# Side-chain requirements for a minibinder against a DUF6678 family protein

The target, a DUF6678 family protein from Burkholderia metallica, posed a problem of mixed chemistry. Its site placed aromatic and aliphatic side chains beside lysines and exposed loop backbone, so a binder had to cover nonpolar surface without depriving polar groups of partners.

Target sequence: MADALPRGIDKAKIRSQAQKKFAGSLANDTKWNELISFMRGLDGWRPSYRSKWINGHVSGWDVEWFYHLPFPFVGVEWMDLGLREQASVRHEVIDHSTLVLSKLAEIGFEFEVRGDVARIWGYAPKSYEDFPRDDFSGA

Starting minibinder, 81 residues: MSELERKLTEFLRDVIGIDDDRVVSSGVENAVNYYSIYKEDDDDDDDDADIISLFNFLSDLYPEYKNDDDIRERFIDIFRQ

A model of the two together, with the target as the first chain:
């Protein structure tokens, strides 16, 4: 039988690994797809992001929401979103927290905010790690 | 850059023909992480099945990918030492 698509084993193995490491799933493909659609639909500015994979790898920050995403999202422990835009001319800081956080809540993500970063949880950790420490109000 | 990352970079750039360095970097990151997750505590000795699964996953992500036997075999060879 010819299967041209990733076999279900890909996600099943990833879910099995996540089940061993974490207290439970806090997101699903529907929630991630709604986020991606929202971000792709923004005009002008999109949040920067970085992700932690369930194998412990933490990516660098990126702003590209089409080809650079950490697929498959079932392998993502958490994703950080940068909430502020730095305008390069005059050094203005534009705060997009209301826009981004209201959408996260609408989608139904579990997330936490510290400074100018929102952390979206893909899985409930057995013990929390520190958020980035940047003070959002210090712009 | 690890030897695996170098070989995957060359594969995506030279064999698949992806011109955008940022897309290549992202694909390498995804491939390395995906493979690492599969290998962490899997007692299954069929490494080729895991690598073929990864190849199929990447071929769905990137429109430049061509699913043929020669390209698949070259991909599998990357993971052999």
């Amino acid at each position: 039988m010819a299967d041209a698509l990733p076999r279900g084993i890909d996600k099943a193995k990833i879910r099995s690994q996540a089940q061993k490491k974490f207290a439970g799933s806090l997101a699903n493909d529907t929630k991630w797809n709604e986020l991606i659609s929202f971000m792709r639909g923004l005009d002008g500015w999109r949040p920067s992001y970085r992700s932690k994979w369930i194998n412990g790898h933490v990516s660098g920050w990126d702003v590209e929401w089409f080809y650079h995403l950490p697929f498959p999202f079932v392998g993502v422990e958490w994703m950080d979103l940068g909430l502020r835009e730095q305008a390069s001319v005059r050094h203005e800081v534009i705060d997009h927290s209301t826009l981004v956080l209201s959408k996260l809540a609408e989608i139904g993500f579990e997330f936490e905010v510290r400074g100018d970063v929102a952390r979206i949880w893909g899985y409930a950790p057995k013990s929390y790690e520190d958020f980035p420490r940047d003070d959002f109000s210090g712009a | 850059m690890s030897e695996l990352e170098r070989k995957l970079t060359e594969f995506l750039r030279d064999v698949i023909g992806i011109d955008d360095d940022r897309v290549v970097s992202s694909g390498v990151e995804n491939a390395v992480n995906y493979y690492s997750i599969y290998k962490e505590d899997d007692d299954d000795d069929d490494d080729d099945a895991d690598i073929i699964s990864l190849f199929n996953f990447l071929s769905d992500l990137y429109p430049e990918y061509k699913n043929d036997d020669d390209i698949r075999e070259r991909f599998i060879d990357i993971f052999r030492q």

All structures and binding effects described here were predicted by a model, and experiments might show otherwise.

In the starting complex, binder helix 2 ran across target I14, W53, N55 and H68, while helix 3 met target P6, F71 and P72. Each step mutated the parent, meaning the best binder design up to that point.

## 1. V23H/Y38M/D60E

V23H/Y38M/D60E came out ahead in the prediction and became the parent. Binder D60 had rested on target P6, whereas the longer E60 reached target R7 and I9 and hydrogen-bonded to the R7 backbone. Binder H23 stayed against target Y67, and M38 against target K13, although the tyrosine's bond to the target D10 backbone was lost. Glutamate's reach may explain the gain, but it was not tested alone.

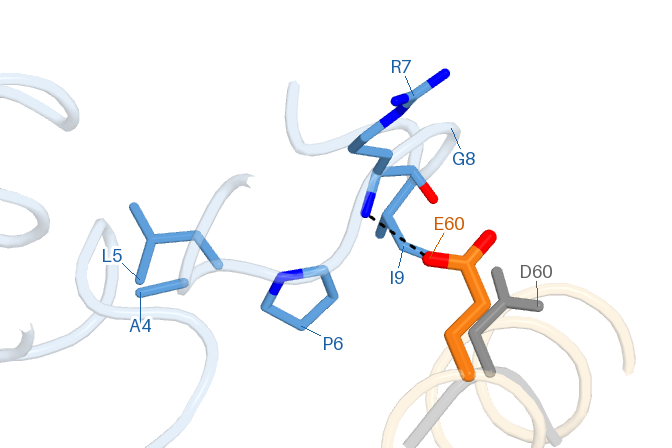
D60E beside target P6, R7, G8 and I9, with the old side chain gray, the new one orange and target residues blue. These views use one predicted model apiece and draw its polar contacts as dashes; the discussion ignores those that don't recur across predictions.

## 2. Y34H/I37D

Y34H/I37D was predicted to be strongly harmful, and the binder could not be placed reliably. In the parent, Y34 covered target I9, I14 and P72, while I37 sat among target I14, Q17, W53, I54 and N55. Polar replacements, particularly a carboxylate, probably suited this largely nonpolar patch poorly.

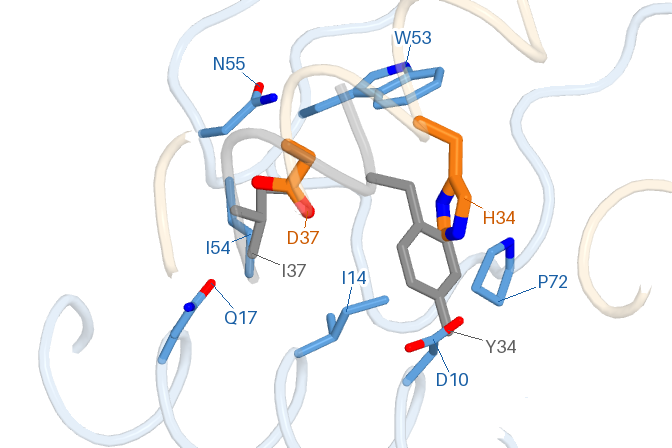
I37D and Y34H near target I14, Q17, W53, I54 and P72.

## 3. R22K/E29A/Y34K

R22K/E29A/Y34K fell far behind in the prediction, with no dependable bound structure. The mutations altered the salt-bridge partner of target D62, removed the group bonded to target H57 and introduced a charge where tyrosine had covered target I9, I14 and P72. Any of these could have contributed.

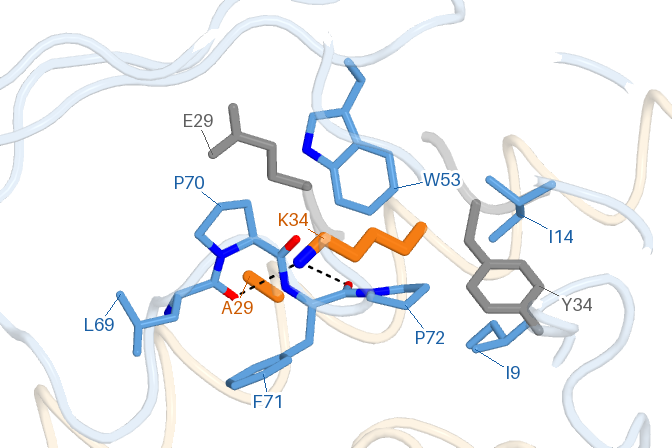
Y34K and E29A with target I9, I14, W53 and P72.

## 4. N33L/L61Y/P63E

The prediction put N33L/L61Y/P63E far behind the parent. Binder L33 still touched target W53, but lacked asparagine's hydrogen bond to target N55 and its contact with target H57. Binder Y61 reached target F71, and position 63 made no lasting contact. Losing the amide at 33 was a plausible, though unisolated, cause.

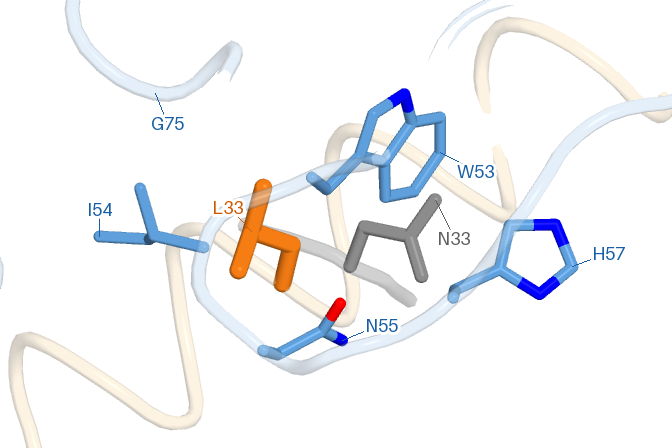
N33L beside target W53, N55 and H57.

## 5. Y34A/I37L/P63A

Y34A/I37L/P63A was predicted to be harmful. Binder A34 only grazed the surface that tyrosine had covered, L37 kept most of isoleucine's neighbors, and position 63 remained unengaged. Binder N33 also lost its bond to target N55. Underfilling position 34 may have outweighed new hydrogen bonds to target H68.

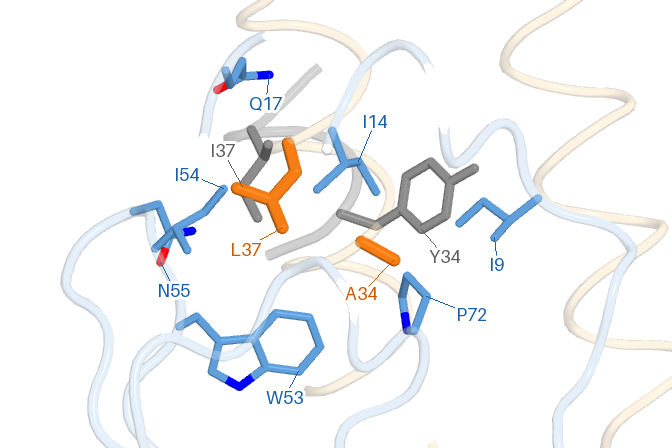
I37L and Y34A among target I9, I14, W53, I54 and P72.

## 6. F57H

F57H was predicted to be helpful and was carried forward. The phenylalanine had lain against target P6, I9, F71 and P72. Histidine retained the I9 contact and hydrogen-bonded to the target F71 backbone, as binder N30 now did too. A ring able to satisfy exposed backbone apparently suited this loop better than a purely nonpolar one.

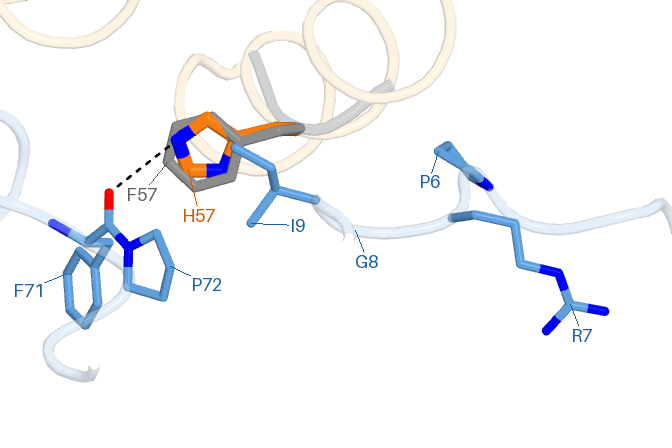
F57H near target P6, I9, F71 and P72.

## 7. S53Q

S53Q was predicted to be harmless but no improvement, so the parent stayed. Serine had only skimmed target G8, I9 and D10, whereas glutamine leaned on G8 and bonded to the D10 backbone. The cost of ordering a longer side chain, or binder M38 losing contact with target I9, may have canceled the benefit.

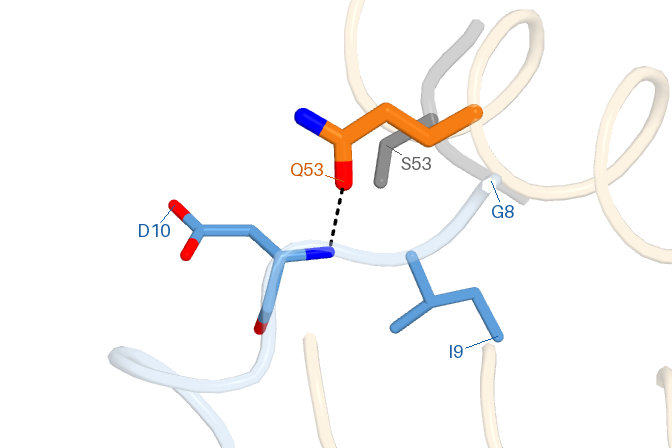
S53Q alongside target G8, I9 and D10.

## 8. N30T/S36V/E40K

N30T/S36V/E40K came out far behind in the prediction. Binder T30 lost the bond to the target F71 backbone and scarcely reached target W53, while V36 made no persistent contact. E40K replaced a salt bridge to target K21 with a like charge. Both looser packing and repulsion were plausible penalties.

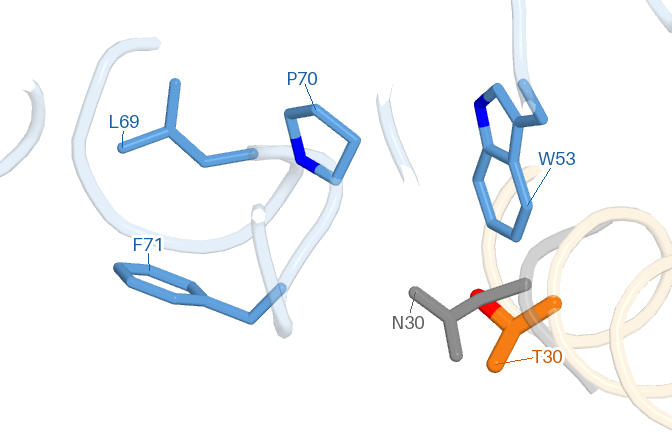
N30T near target W53, L69, P70 and F71.

## 9. D46Q/L54D

D46Q/L54D was predicted to be very harmful, a result the direct contacts did not explain. Binder position 46 had no stable target partner, and L54 had merely brushed target I9. Aspartate may have disturbed the packing of helix 3 within the binder.

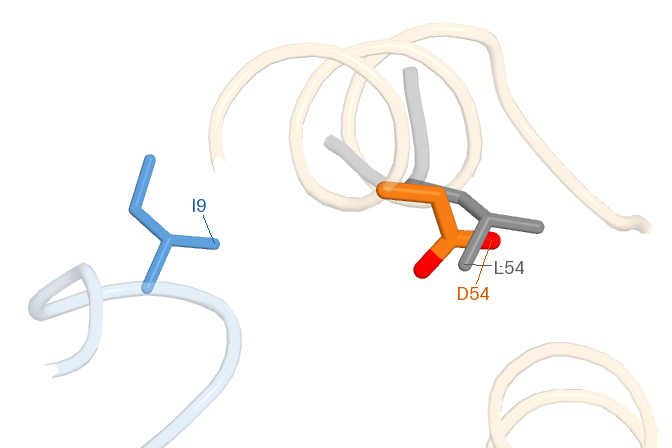
L54D with target I9.

## 10. I37E

On its own, I37E landed far behind in the prediction. Glutamate gained a salt bridge to target K21 and a bond to the target N55 backbone, but gave up isoleucine's packing against target I14 and Q17. The new polar contacts presumably could not repay the cost of stripping water from a carboxylate at a nonpolar site.

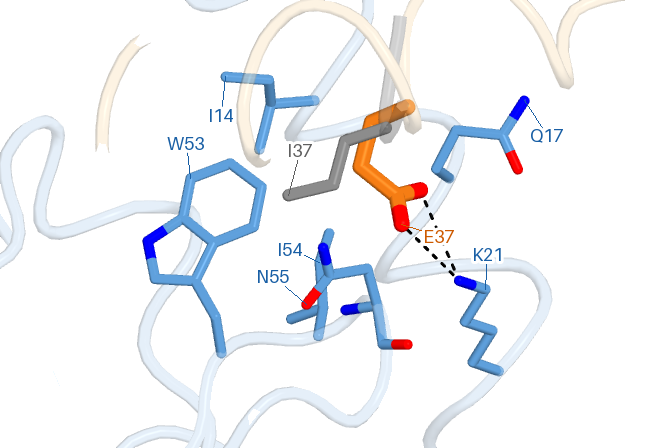
I37E among target I14, Q17, K21, I54 and N55.

## 11. S26T/N33Q

S26T/N33Q was predicted to be harmful. Both residues kept their partners, T26 touching target H68 and Q33 still bonding to target N55, so their own contacts offered no explanation. The added bulk may have shifted helix 2, since binder N30 lost its bond to target F71 and binder Y34 left target W53.

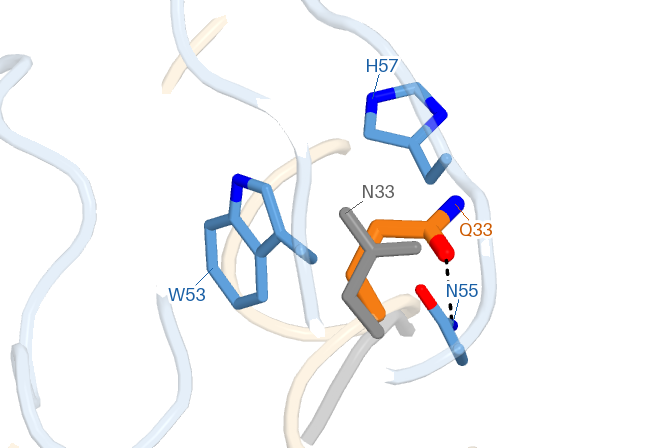
N33Q beside target W53, N55 and H57.

## 12. S26A/N30M/Y34L

S26A/N30M/Y34L came out about level in the prediction and was not kept. Binder A26 still met target H68, M30 met target W53, and L34 covered target I9, W53 and P72. Hydrogen bonds to the backbone of target F71 and P72 disappeared, suggesting that nonpolar packing could stand in for them in this combination.

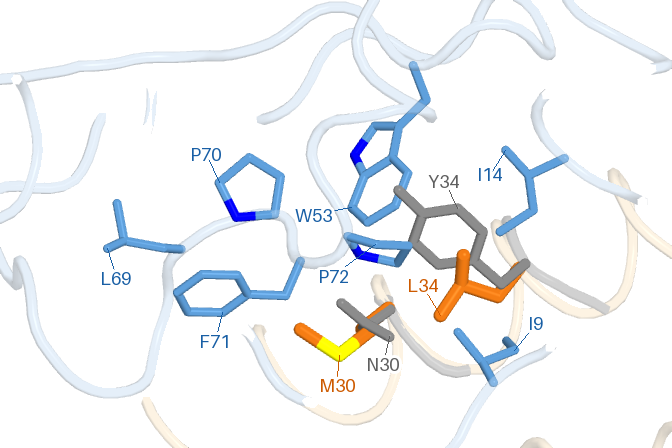
Y34L and N30M near target I9, W53, F71 and P72.

## 13. Y34F

Y34F trailed the parent in the prediction. Removing the hydroxyl eliminated a hydrogen bond to the target P72 backbone, and contacts with target I9 and G75 went with it. Because leucine had been tolerated in step 12, the hydroxyl may have mattered mainly for seating a large ring here.

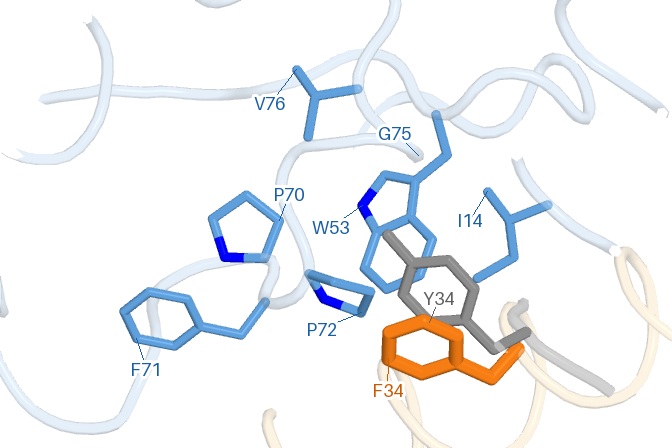
Y34F among target I14, W53, F71, P72 and G75.

## 14. I37S/E40S/N56W

I37S/E40S/N56W was predicted to be harmful. Binder S37 retained target I14 and I54 but no longer lay against target Q17 or N55, and S40 could not form the salt bridge to target K21. Despite its size, binder W56 touched target R7 less than asparagine had. The losses along helix 2 seemed the likelier cause.

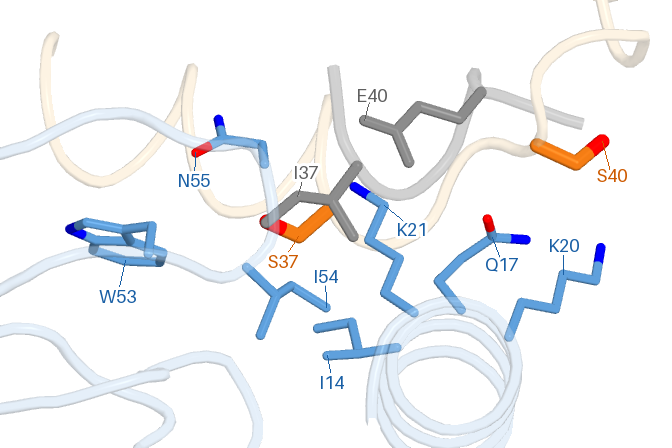
I37S and E40S near target I14, Q17, K21, I54 and N55.

## 15. L54M

L54M came out behind in the prediction. Only a glancing contact with target I9 was lost directly, but binder Y34 also withdrew from target W53 and F71. Together with step 9, this suggested that leucine supported the interface indirectly, perhaps by positioning the helices.

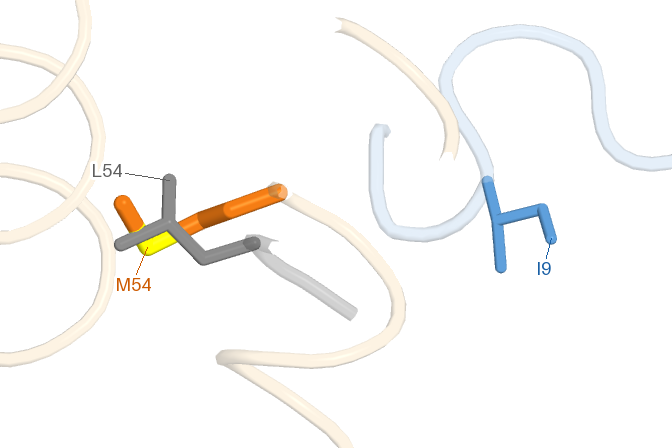
L54M with target I9.

## 16. E29Y/Y34I

E29Y/Y34I was predicted to be helpful and became the parent. Binder Y29 exchanged glutamate's hydrogen bond to target H57 for one to the target S59 backbone, and added packing against target W53. The smaller binder I34 retained only target W53 and P72 as partners. Additional cover for the tryptophan may have driven the gain, although neither mutation was tested alone.

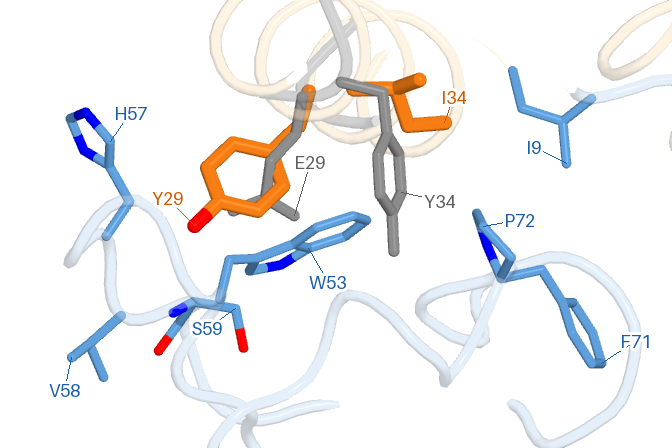
Y34I and E29Y around target W53, H57, S59 and P72.

## 17. N33F/I37F/D50Q

N33F/I37F/D50Q dropped far behind in the prediction and yielded no trustworthy complex. It removed the amide bonded to target N55 and the charge paired with target K13, and enlarged the residue facing target I14 and I54. Crowding by the phenyl rings was possible, but could not be checked without a reliable structure.

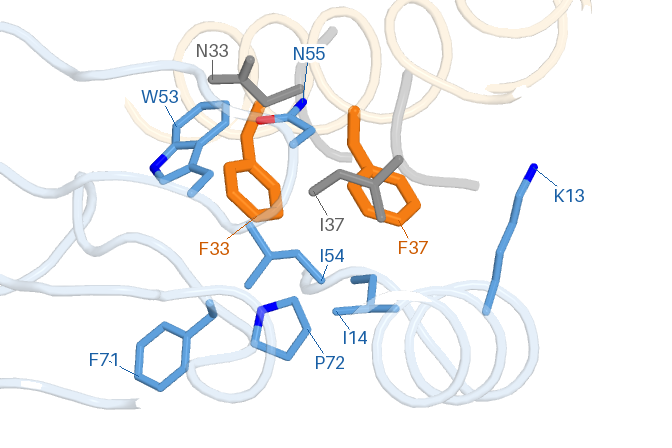
I37F and N33F with target I14, W53, I54 and N55.

## The resulting design

The best design was that of step 16, carrying V23H/E29Y/Y34I/Y38M/F57H/D60E. It came out far ahead of the start in the prediction, with a confidently modelled interface.

Final sequence: MSELERKLTEFLRDVIGIDDDRHVSSGVYNAVNIYSIMKEDDDDDDDDADIISLFNHLSELYPEYKNDDDIRERFIDIFRQ

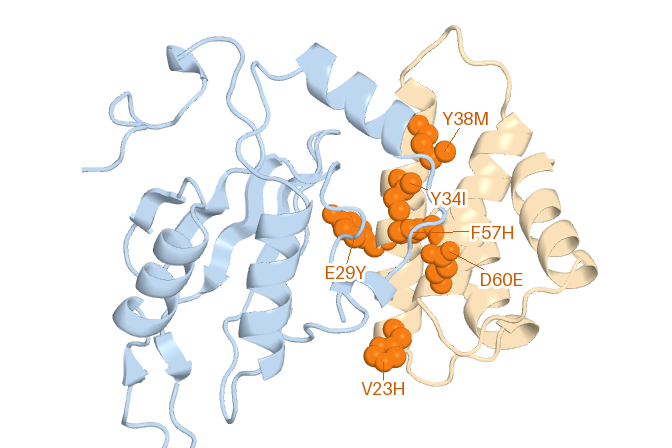
The final complex, with the target pale blue, the binder pale orange and side chains that differ from the start as orange spheres.

## What the target wanted from a binder

On helix 2, the predictions favored surrounding target W53 with binder Y29, N30, N33 and I34. Position 34 accommodated tyrosine or, alongside other mutations, leucine or isoleucine. Binder I37 supplied a branched nonpolar side chain against target I14 and I54, and N33 a short amide for target N55. Every design replacing either fell behind, although only I37E was tested singly.

On helix 3, the predictions favored side chains that both packed and bonded to exposed backbone: histidine at 57 for target F71 and, less certainly, glutamate at 60 for target R7 and G8. Binder L61 covered target P6 and F71, and leucine was preferred at binder position 54 despite little direct contact. At the rim, the best design kept acids facing lysines, with binder E40 at target K21 and binder D44 and D50 at target K13.

The predictions disfavored an acid at binder position 37, phenylalanine at 34 and methionine at 54. Combined mutations also cautioned against a very small or charged residue at 34, an acid at 54, added bulk at 33 and charge reversal at 40. New hydrogen bonds and salt bridges did not by themselves ensure better predicted binding, especially when they came at the expense of nonpolar packing.